# Substitutions in a minibinder against a bacterial YbaK domain

The target was a bacterial YbaK/aminoacyl-tRNA synthetase-associated domain-containing protein.

Target sequence: MMDRQETLQYLDKLHVNYELREHQAVYNMAELEQIKLPHPAADAKNLFLRDDKKRNYYLLAIKGDKRVNLKQIRQENNTRRLSFASPQDLAAKLGLTPGSVTPLGLLNDQEHEVNFYLDSYFLAQPLIAVHPNANTATVWLAPADLLKIIKNLGNPVKIVQM

Starting binder: FNPYAPVSREQLREIAYDLLVGIAEYRGEATEEEKRDIRGMLMQMSPLQLMLYMKSELKEAPPEVRRAFRRKYLE

Predicted complex (target, then binder):
């Protein structure tokens, strides 16, 4: 599993422009106020889904404040019935634990089978926030650069209206 | 929920679940499937993502739900 430093070195090797902020783990409002993170429009959340046959896996990057509707995602993208993948799936497919889901976990997807779904919201944004395989740091990079990284890994990519 | 009190992702996640289910119940949308999906989502979110999502959901919550949540957790 790539750690924070290895992930950042990978981005440097690819000459990706990114902004980095190291911060404490945040569990309450006092801690959130302390770190004063920039770029609130770049906030995202990442969710790892599995279909009902356990054959297709989907990693979503969604605008952070949006409600997630699995039935809508299924219907609009013609998937089978979806559910949240287990901690075992996270570890096996992405080398991640619960609470650490990130698109940069796709660097660990050996088969390049996980489908990456990007919220179309980010197409109009200069930046998207992701964790660099650690929840004590945040990276901001252009959504186009994130898509390029993932496409170059060989994973399927789709822009999804969420 | 005291927004200055939680010290773990598990505590934060439990409070977030109560808020989101409370909103769903107010809107008549709190099926067992919806509750299961809420829990699944919260299990995967980082503490930072949870805090930001809760802040947004509380701001947008129906006033009645927001007042009930504040009485229960922010006294």
């Amino acid at each position: 599993m790539m750690d924070r430093q290895e992930t950042l070195q990978y981005l440097d090797k690819l000459h990706v422009n990114y902004e980095l902020r190291e911060h404490q783990a945040v569990y309450n409002m006092a801690e959130l106020e302390q770190i004063k993170l920039p770029h609130p429009a770049a906030d995202a959340k990442n969710l790892f889904l599995r279909d009902d046959k356990k054959r297709n896996y989907y990693l979503l990057a969604i605008k952070g404040d949006k409600r997630v509707n699995l039935k809508q995602i299924r219907q609009e993208n013609n998937t089978r019935r979806l559910s949240f993948a287990s901690p075992q799936d996270l570890a096996a497919k992405l080398g991640l634990t619960p609470g650490s889901v990130t698109p940069l976990g796709l660097l660990n997807d050996q088969e390049h089978e996980v489908n990456f779904y990007l919220d179309s919201y980010f197409l109009a944004q200069p930046l998207i926030a992701v964790h660099p395989n650690a929840n004590t740091a945040t990276v901001w990079l252009a959504p186009a650069d994130l898509l390029k990284i993932i496409k170059n890994l060989g994973n399927p990519v789709k822009i999804v209206q969420m | 929920f005291n927004p200055y009190a939680p010290v773990s992702r598990e505590q934060l996640r439990e409070i977030a679940y109560d808020l989101l289910v409370g909103i769903a119940e107010y809107r008549g949308e709190a099926t067992e499937e919806e509750k299961r999906d809420i829990r699944g989502m919260l299990m995967q979110m980082s503490p930072l993502q949870l805090m930001l999502y809760m802040k947004s959901e509380l701001k947008e919550a129906p006033p009645e739900v927001r007042r009930a949540f504040r009485r229960k957790y922010l006294e």

All structures and outcomes here are computed predictions, and none was tested by experiment.

## The N-terminal loop

Y4->N left predicted affinity about the same. The tyrosine, in the binder's opening loop, had rested on target A30, while the smaller asparagine only grazed target N28. The ring's packing seemed dispensable, and the starting design remained the current lead.

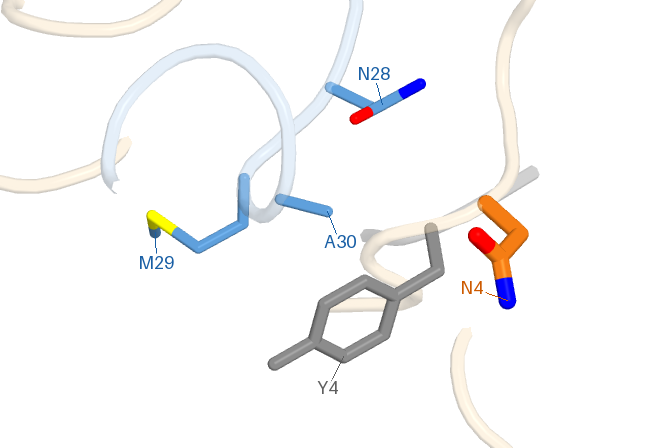
Y4->N near target N28, M29 and A30, with the old side chain in gray, the new one in orange and target residues in blue. These views use one predicted model apiece and draw its polar contacts as dashes; some don't hold up in repeat predictions, and the text doesn't count them.

P3->A + Y4->S was predicted to be harmless. The proline's packing and backbone hydrogen bond with target M29 disappeared, as did the tyrosine's contact with A30, and both replacements merely brushed N28. A new salt bridge from binder E57 to target R67 may have compensated. Neither substitution was kept.

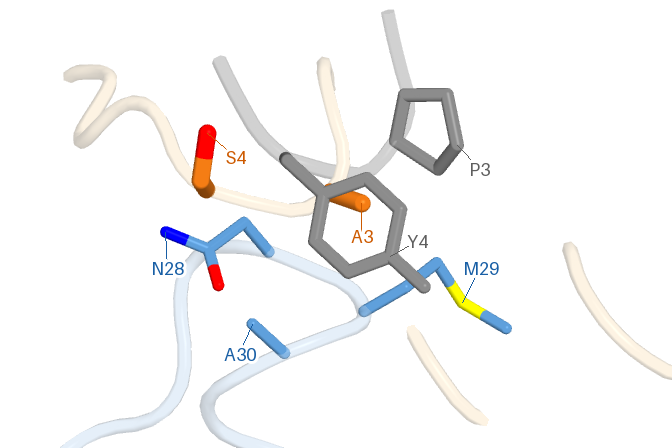
P3->A + Y4->S near target N28, M29 and A30.

## Helix 2 and the binder's loops

M41->I underperformed in silico. In helix 2, isoleucine occupied the same hydrophobic patch as methionine, formed by target L47, V68 and F84. However, binder Q44 lost its hydrogen bond to the backbone of target A85, and other bonds formed elsewhere. The stiffer, branched side chain may have shifted its neighbours in this design, which kept methionine.

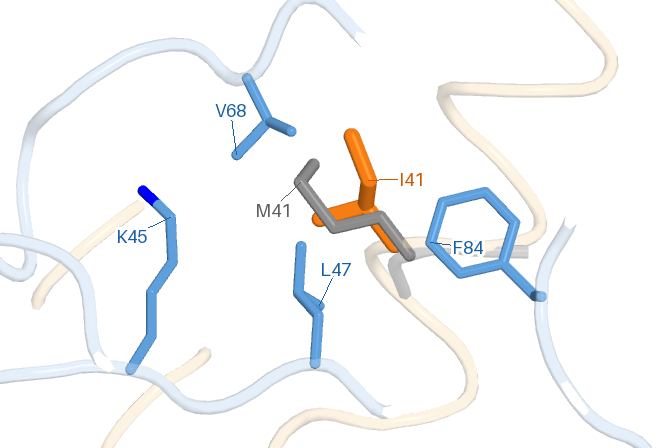
M41->I with target K45, L47, V68 and F84.

With E29->Q, predicted affinity held steady. Neutralizing this loop residue removed its salt bridge to target R67, but binder E57 paired with the arginine instead. R67 apparently did not need this particular partner, and the current lead was unchanged.

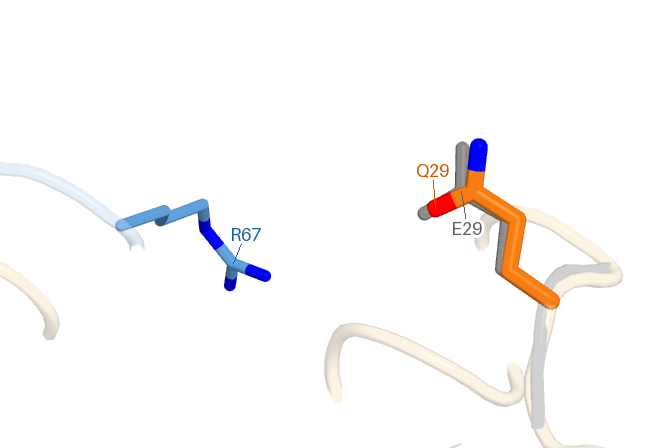
E29->Q beside target R67.

P3->K + M43->G was predicted to stabilize the complex and became the current lead. Lysine made no lasting contact where proline had held target M29. In helix 2, M43 had skimmed target P98 and G99, and glycine stayed marginally in touch with P98. Binder R27 no longer sat near the like-charged target R67, which may have relieved repulsion. The contacts offered little further explanation, and neither substitution could be credited alone.

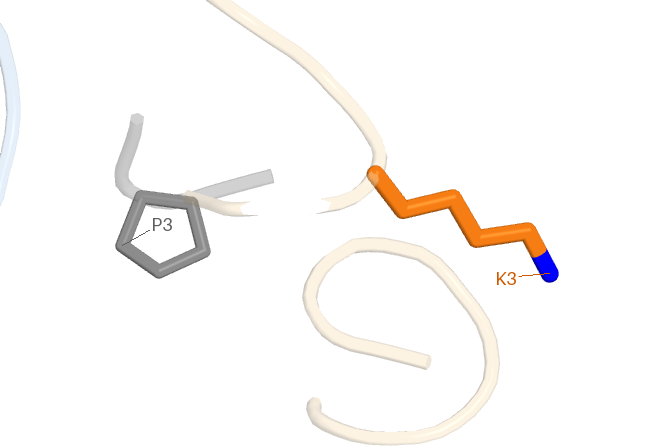
P3->K, with the old binder laid onto the new pose and no target residue close enough to draw.

E34->N made no clear difference in silico and was set aside. The helix 2 glutamate's salt bridge with target R67 became a hydrogen bond from asparagine, suggesting that a neutral polar partner sufficed.

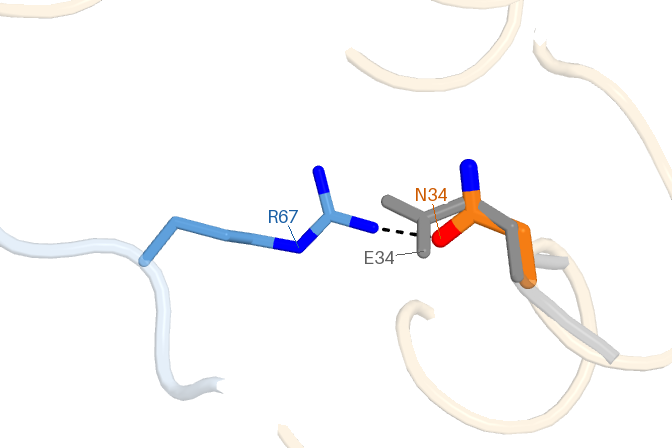
E34->N beside target R67.

## Around the target's Y27 and P98 loops

P47->N + Q49->S was expected neither to help nor to hurt, and was not adopted. At the start of helix 3, proline's packing on target Y27 gave way to a hydrogen bond from asparagine to the V26 backbone. Serine gave up glutamine's packing on target K45 and scarcely reached A44. The new hydrogen bond, plus a salt bridge from binder E33 to target R81, may have offset those losses.

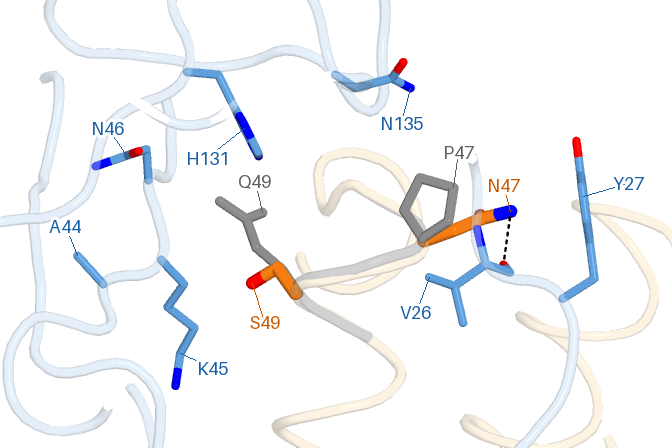
P47->N + Q49->S with target V26, Y27, A44, K45, N46, H131 and N135.

R9->M left the modelled affinity essentially unchanged. The helix 1 arginine had lain against target P98 and G99, whereas methionine settled on Y27. One packing surface seemed to stand in for another, with no evident need for the charge. The current lead retained arginine.

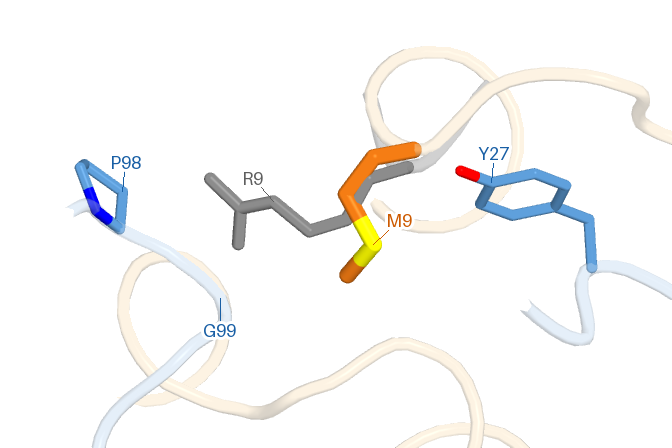
R9->M with target Y27, P98 and G99.

For D37->L + M51->K, predicted affinity decreased sharply, and the mutant could not be placed reliably on the target. D37 in helix 2 had only skirted target L70 and F84, while M51 in helix 3 had packed along target V26, Y27, N28 and M29. Putting a charge against that stretch may have been costly, but the leucine could also have contributed. Both were discarded.

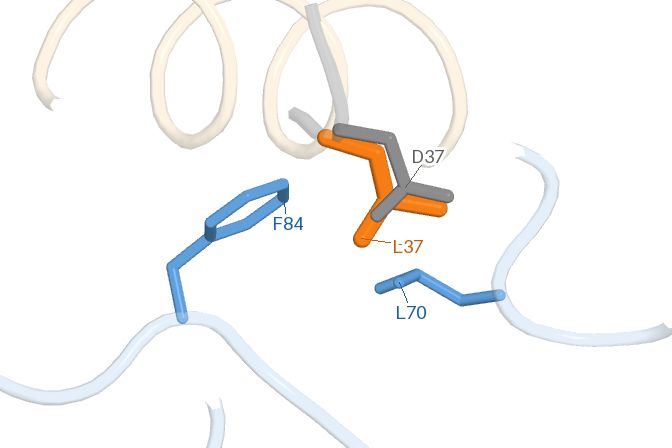
D37->L near target L70 and F84, with the mutant laid onto the earlier design's pose.

R9->W + Q49->H was predicted to be harmful and was dropped. Tryptophan preserved arginine's packing on target P98 and G99. Histidine leaned on target H131 instead of K45, and binder M45 also let go of K45, while M51 left target Y27. Those losses might have mattered, although the two substitutions could not be separated.

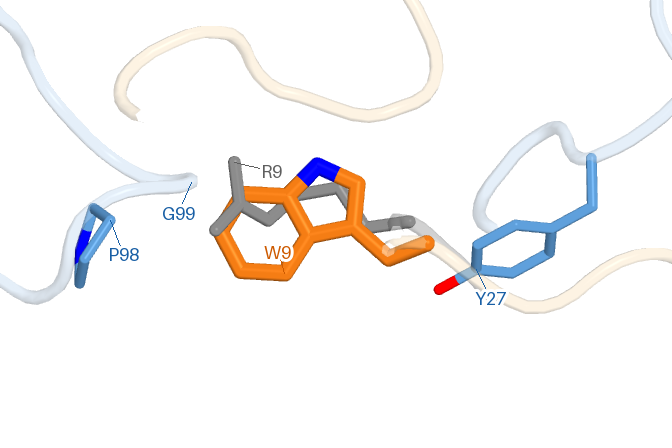
R9->W with target Y27, P98 and G99.

V7->A + L52->R performed about as well as the current lead in silico, without replacing it. Alanine, like valine, made only glancing contact with target Y27 from the opening loop. In helix 3, leucine's packing on target L32 was exchanged for arginine's packing and salt bridge with target D43, apparently an even trade in this setting.

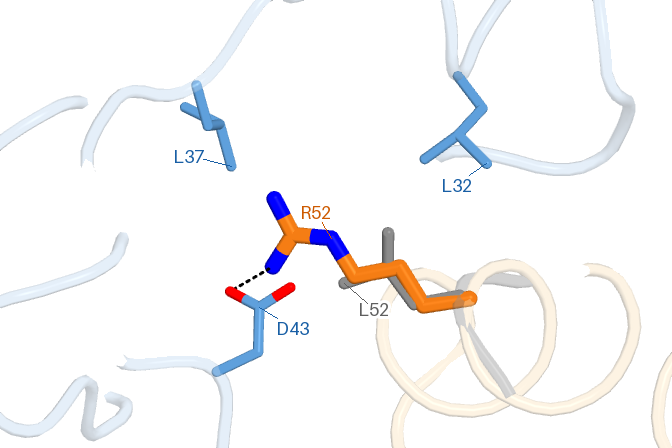
L52->R with target L32, L37 and D43.

I23->Y + M51->N was predicted to be harmless but was not carried forward. Position 23, in helix 1, had no persistent target contact with either side chain. Asparagine covered less of the target than M51 had, yet still packed on N28 and hydrogen-bonded to the V26 backbone. Position 51 thus seemed able to accept a neutral polar residue that engaged this loop.

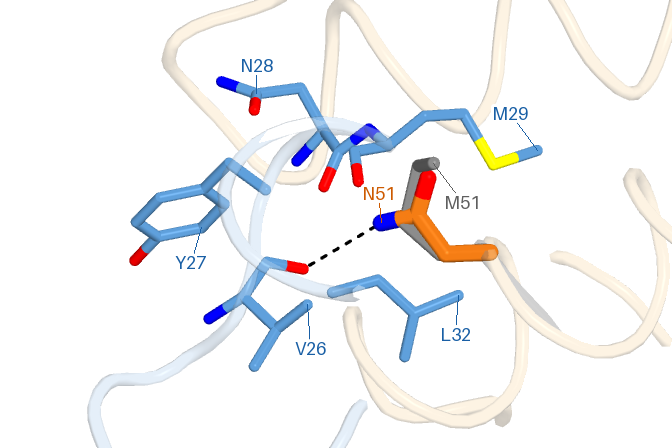
M51->N with target V26, Y27, N28, M29 and L32.

## Helix 2 and the flanking segments

E33->I + E34->D had little effect on predicted affinity and was not retained. The binder's helix 2 glutamates had formed salt bridges with target K71 and R67, respectively. Isoleucine just brushed R67, and the shorter aspartate found no steady partner. These charge pairs probably added little, as is common where water competes for them.

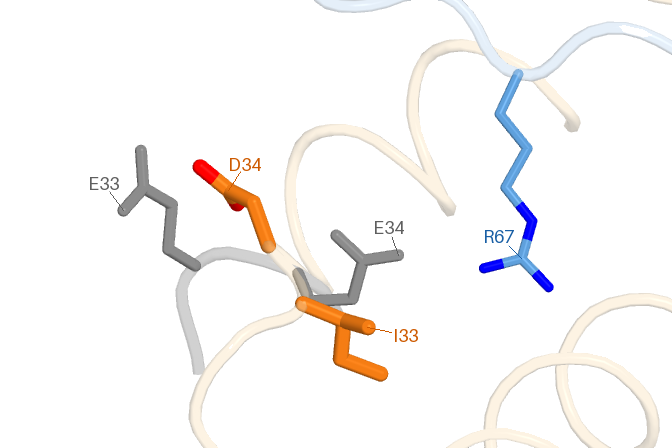
E33->I + E34->D near target R67, with the old binder laid onto the new pose.

Q44->L was predicted to destabilize the complex. In helix 2, glutamine had packed on target F48 and hydrogen-bonded to the backbones of F48 and A85. Leucine packed more widely, on target L47, F48, F84, L90 and V101, and made a backbone hydrogen bond with G99, but its side chain could not replace the amide's bonds. Satisfying the target's backbone seemed to matter more than extra hydrophobic contact, so glutamine stayed.

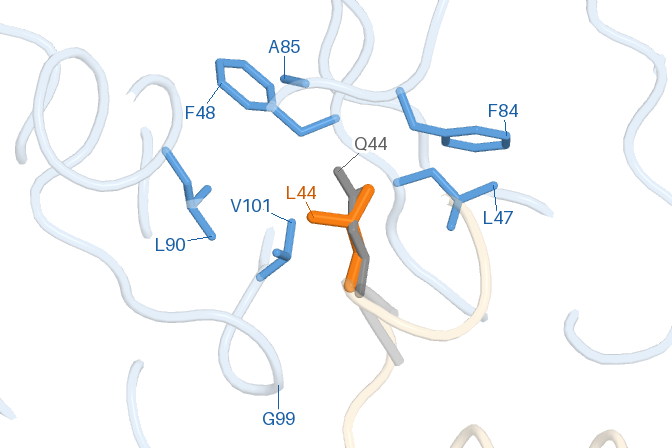
Q44->L with target L47, F48, F84, A85, L90, G99 and V101.

S8->D outperformed the current lead in silico and took its place. Serine, just before helix 1, had grazed target Y27, and aspartate had no stable target contact. Binder K3, however, now packed on target M29 and made backbone hydrogen bonds with M29 and A30, while binder L12 left target Y27 and M51 left V26 and N28. The benefit was probably indirect. Aspartate suits the start of a helix and may have repositioned the preceding loop.

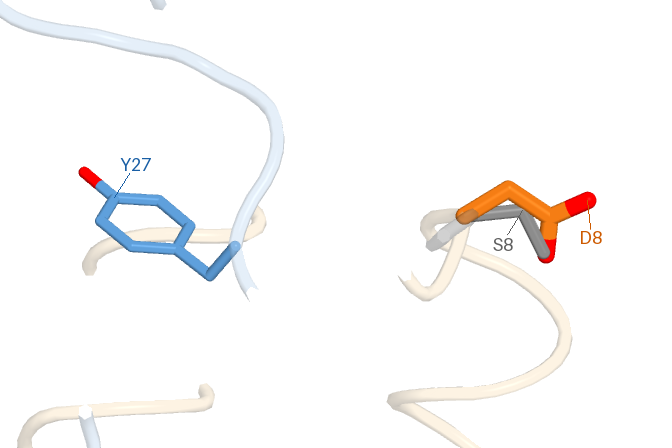
S8->D near target Y27.

Q44->M + R70->L was expected to hurt badly and was rejected. Methionine packed broadly on target L47, F48, F84, A85 and V101 but, like leucine, lacked the amide that bonded to the F48 and A85 backbones. In helix 4, losing R70 removed a salt bridge with target E33, and binder K3 also released target M29 and A30. The result fit a need for glutamine at 44, though the share due to each substitution was unknown.

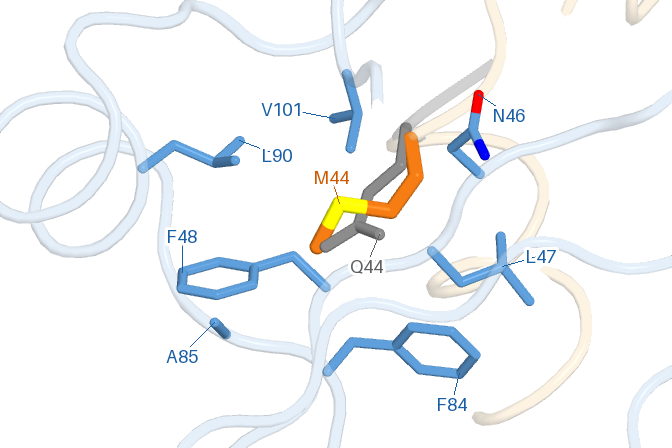
Q44->M with target N46, L47, F48, F84, A85, L90 and V101.

## Around target D43 and K45

M41->I, now made in the lead carrying K3, D8 and G43, left predicted affinity about level. Isoleucine kept the contacts with target L47, V68 and F84 but not methionine's with K45. Binder Q44 changed its packing while keeping its hydrogen bonds, which may explain the milder outcome than in the starting design. Methionine was retained.

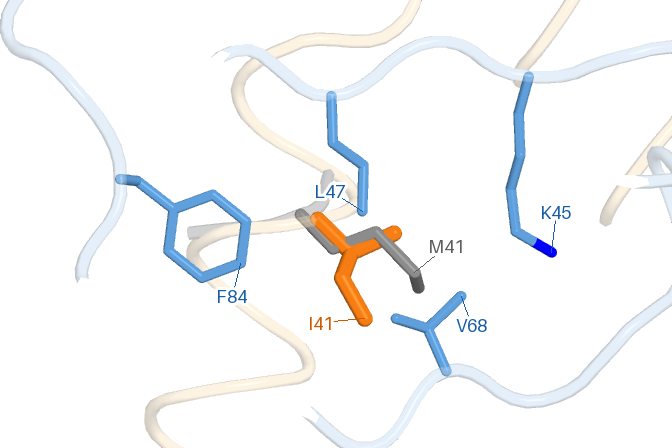
M41->I with target K45, L47, V68 and F84.

With Q49->N, predicted affinity decreased steeply. Asparagine reproduced both of glutamine's contacts from helix 3, the hydrogen bond to the target A44 backbone and the packing on K45, so local contacts did not explain the drop. Binder K3 lost its hold on target M29 and A30. Perhaps keeping the bond with a shorter side chain pulled the binder out of position, a constraint the earlier serine would have escaped. Q49 stayed.

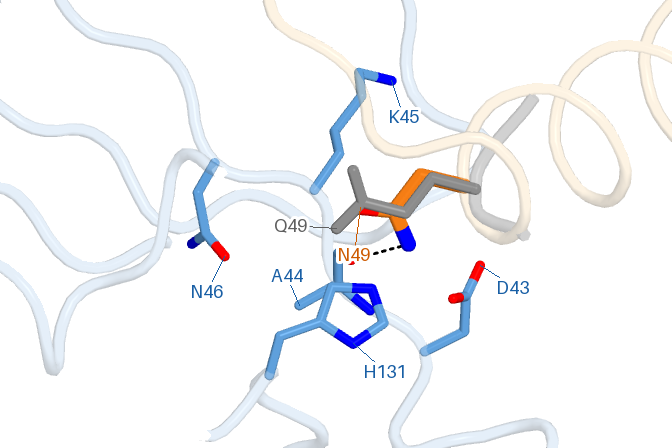
Q49->N with target D43, A44, K45, N46 and H131.

L52->R, this time alone, underperformed in silico and was not kept. Leucine had packed on target I35 in the current lead, and arginine again turned to D43 for packing and a salt bridge. Binder K3 also detached from target M29 and A30. The earlier, neutral mutant had included V7->A and started from a lead without those K3 contacts, so it may have had less to lose.

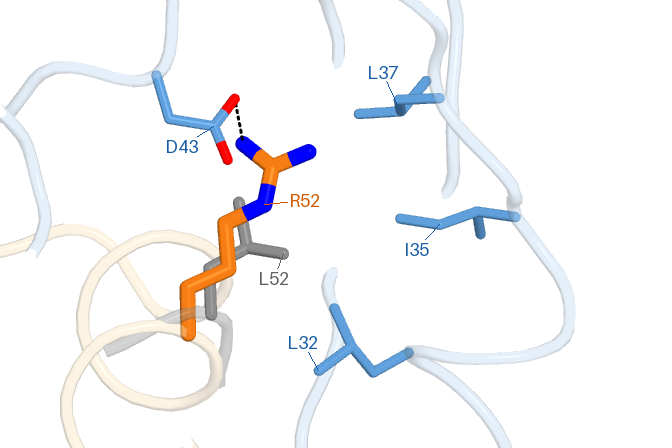
L52->R with target L32, I35, L37 and D43.

## What the target wants

The best design carried P3->K + S8->D + M43->G. It far outperformed the starting binder in silico, and its interface was predicted with confidence.

Final binder: FNKYAPVDREQLREIAYDLLVGIAEYRGEATEEEKRDIRGMLGQMSPLQLMLYMKSELKEAPPEVRRAFRRKYLE

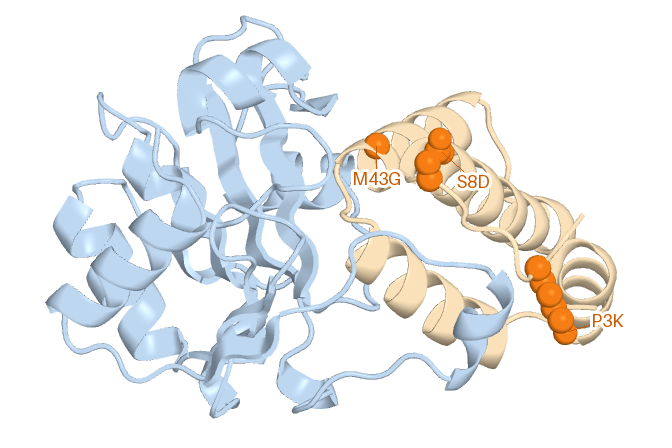
The whole final complex, with the target in pale blue, the binder in pale orange and side chains that differ from the start as orange spheres.

The predictions favored a hydrophobic interface anchored by well-placed amides. Binder position 44 called for glutamine, which bonded to the target F48 and A85 backbones amid nonpolar side chains. Position 49 also favored glutamine, reaching the target A44 backbone and lying on K45. At 41, methionine was the more dependable partner for target L47, V68 and F84, and at 52, leucine suited target I35.

In the final model, binder P47, L48 and M51 packed around target Y27, and M54, F69 and L74 covered target M29 and L32, although only 47 and 51 among these were varied. Aspartate at 8 was favored, apparently for helping the K3 backbone pair with target M29 and A30. Lysine at 3 and glycine at 43 were supported only as a pair.

The predictions argued against hydrophobic replacements at 44, asparagine at 49, arginine at 52 in the final setting, and the combinations D37->L + M51->K and R9->W + Q49->H. Salt bridges from binder positions 29, 33 and 34 appeared expendable. Neither a new salt bridge nor wider packing ensured higher predicted affinity, and the favored substitutions lay at positions whose new side chains had little target contact when introduced.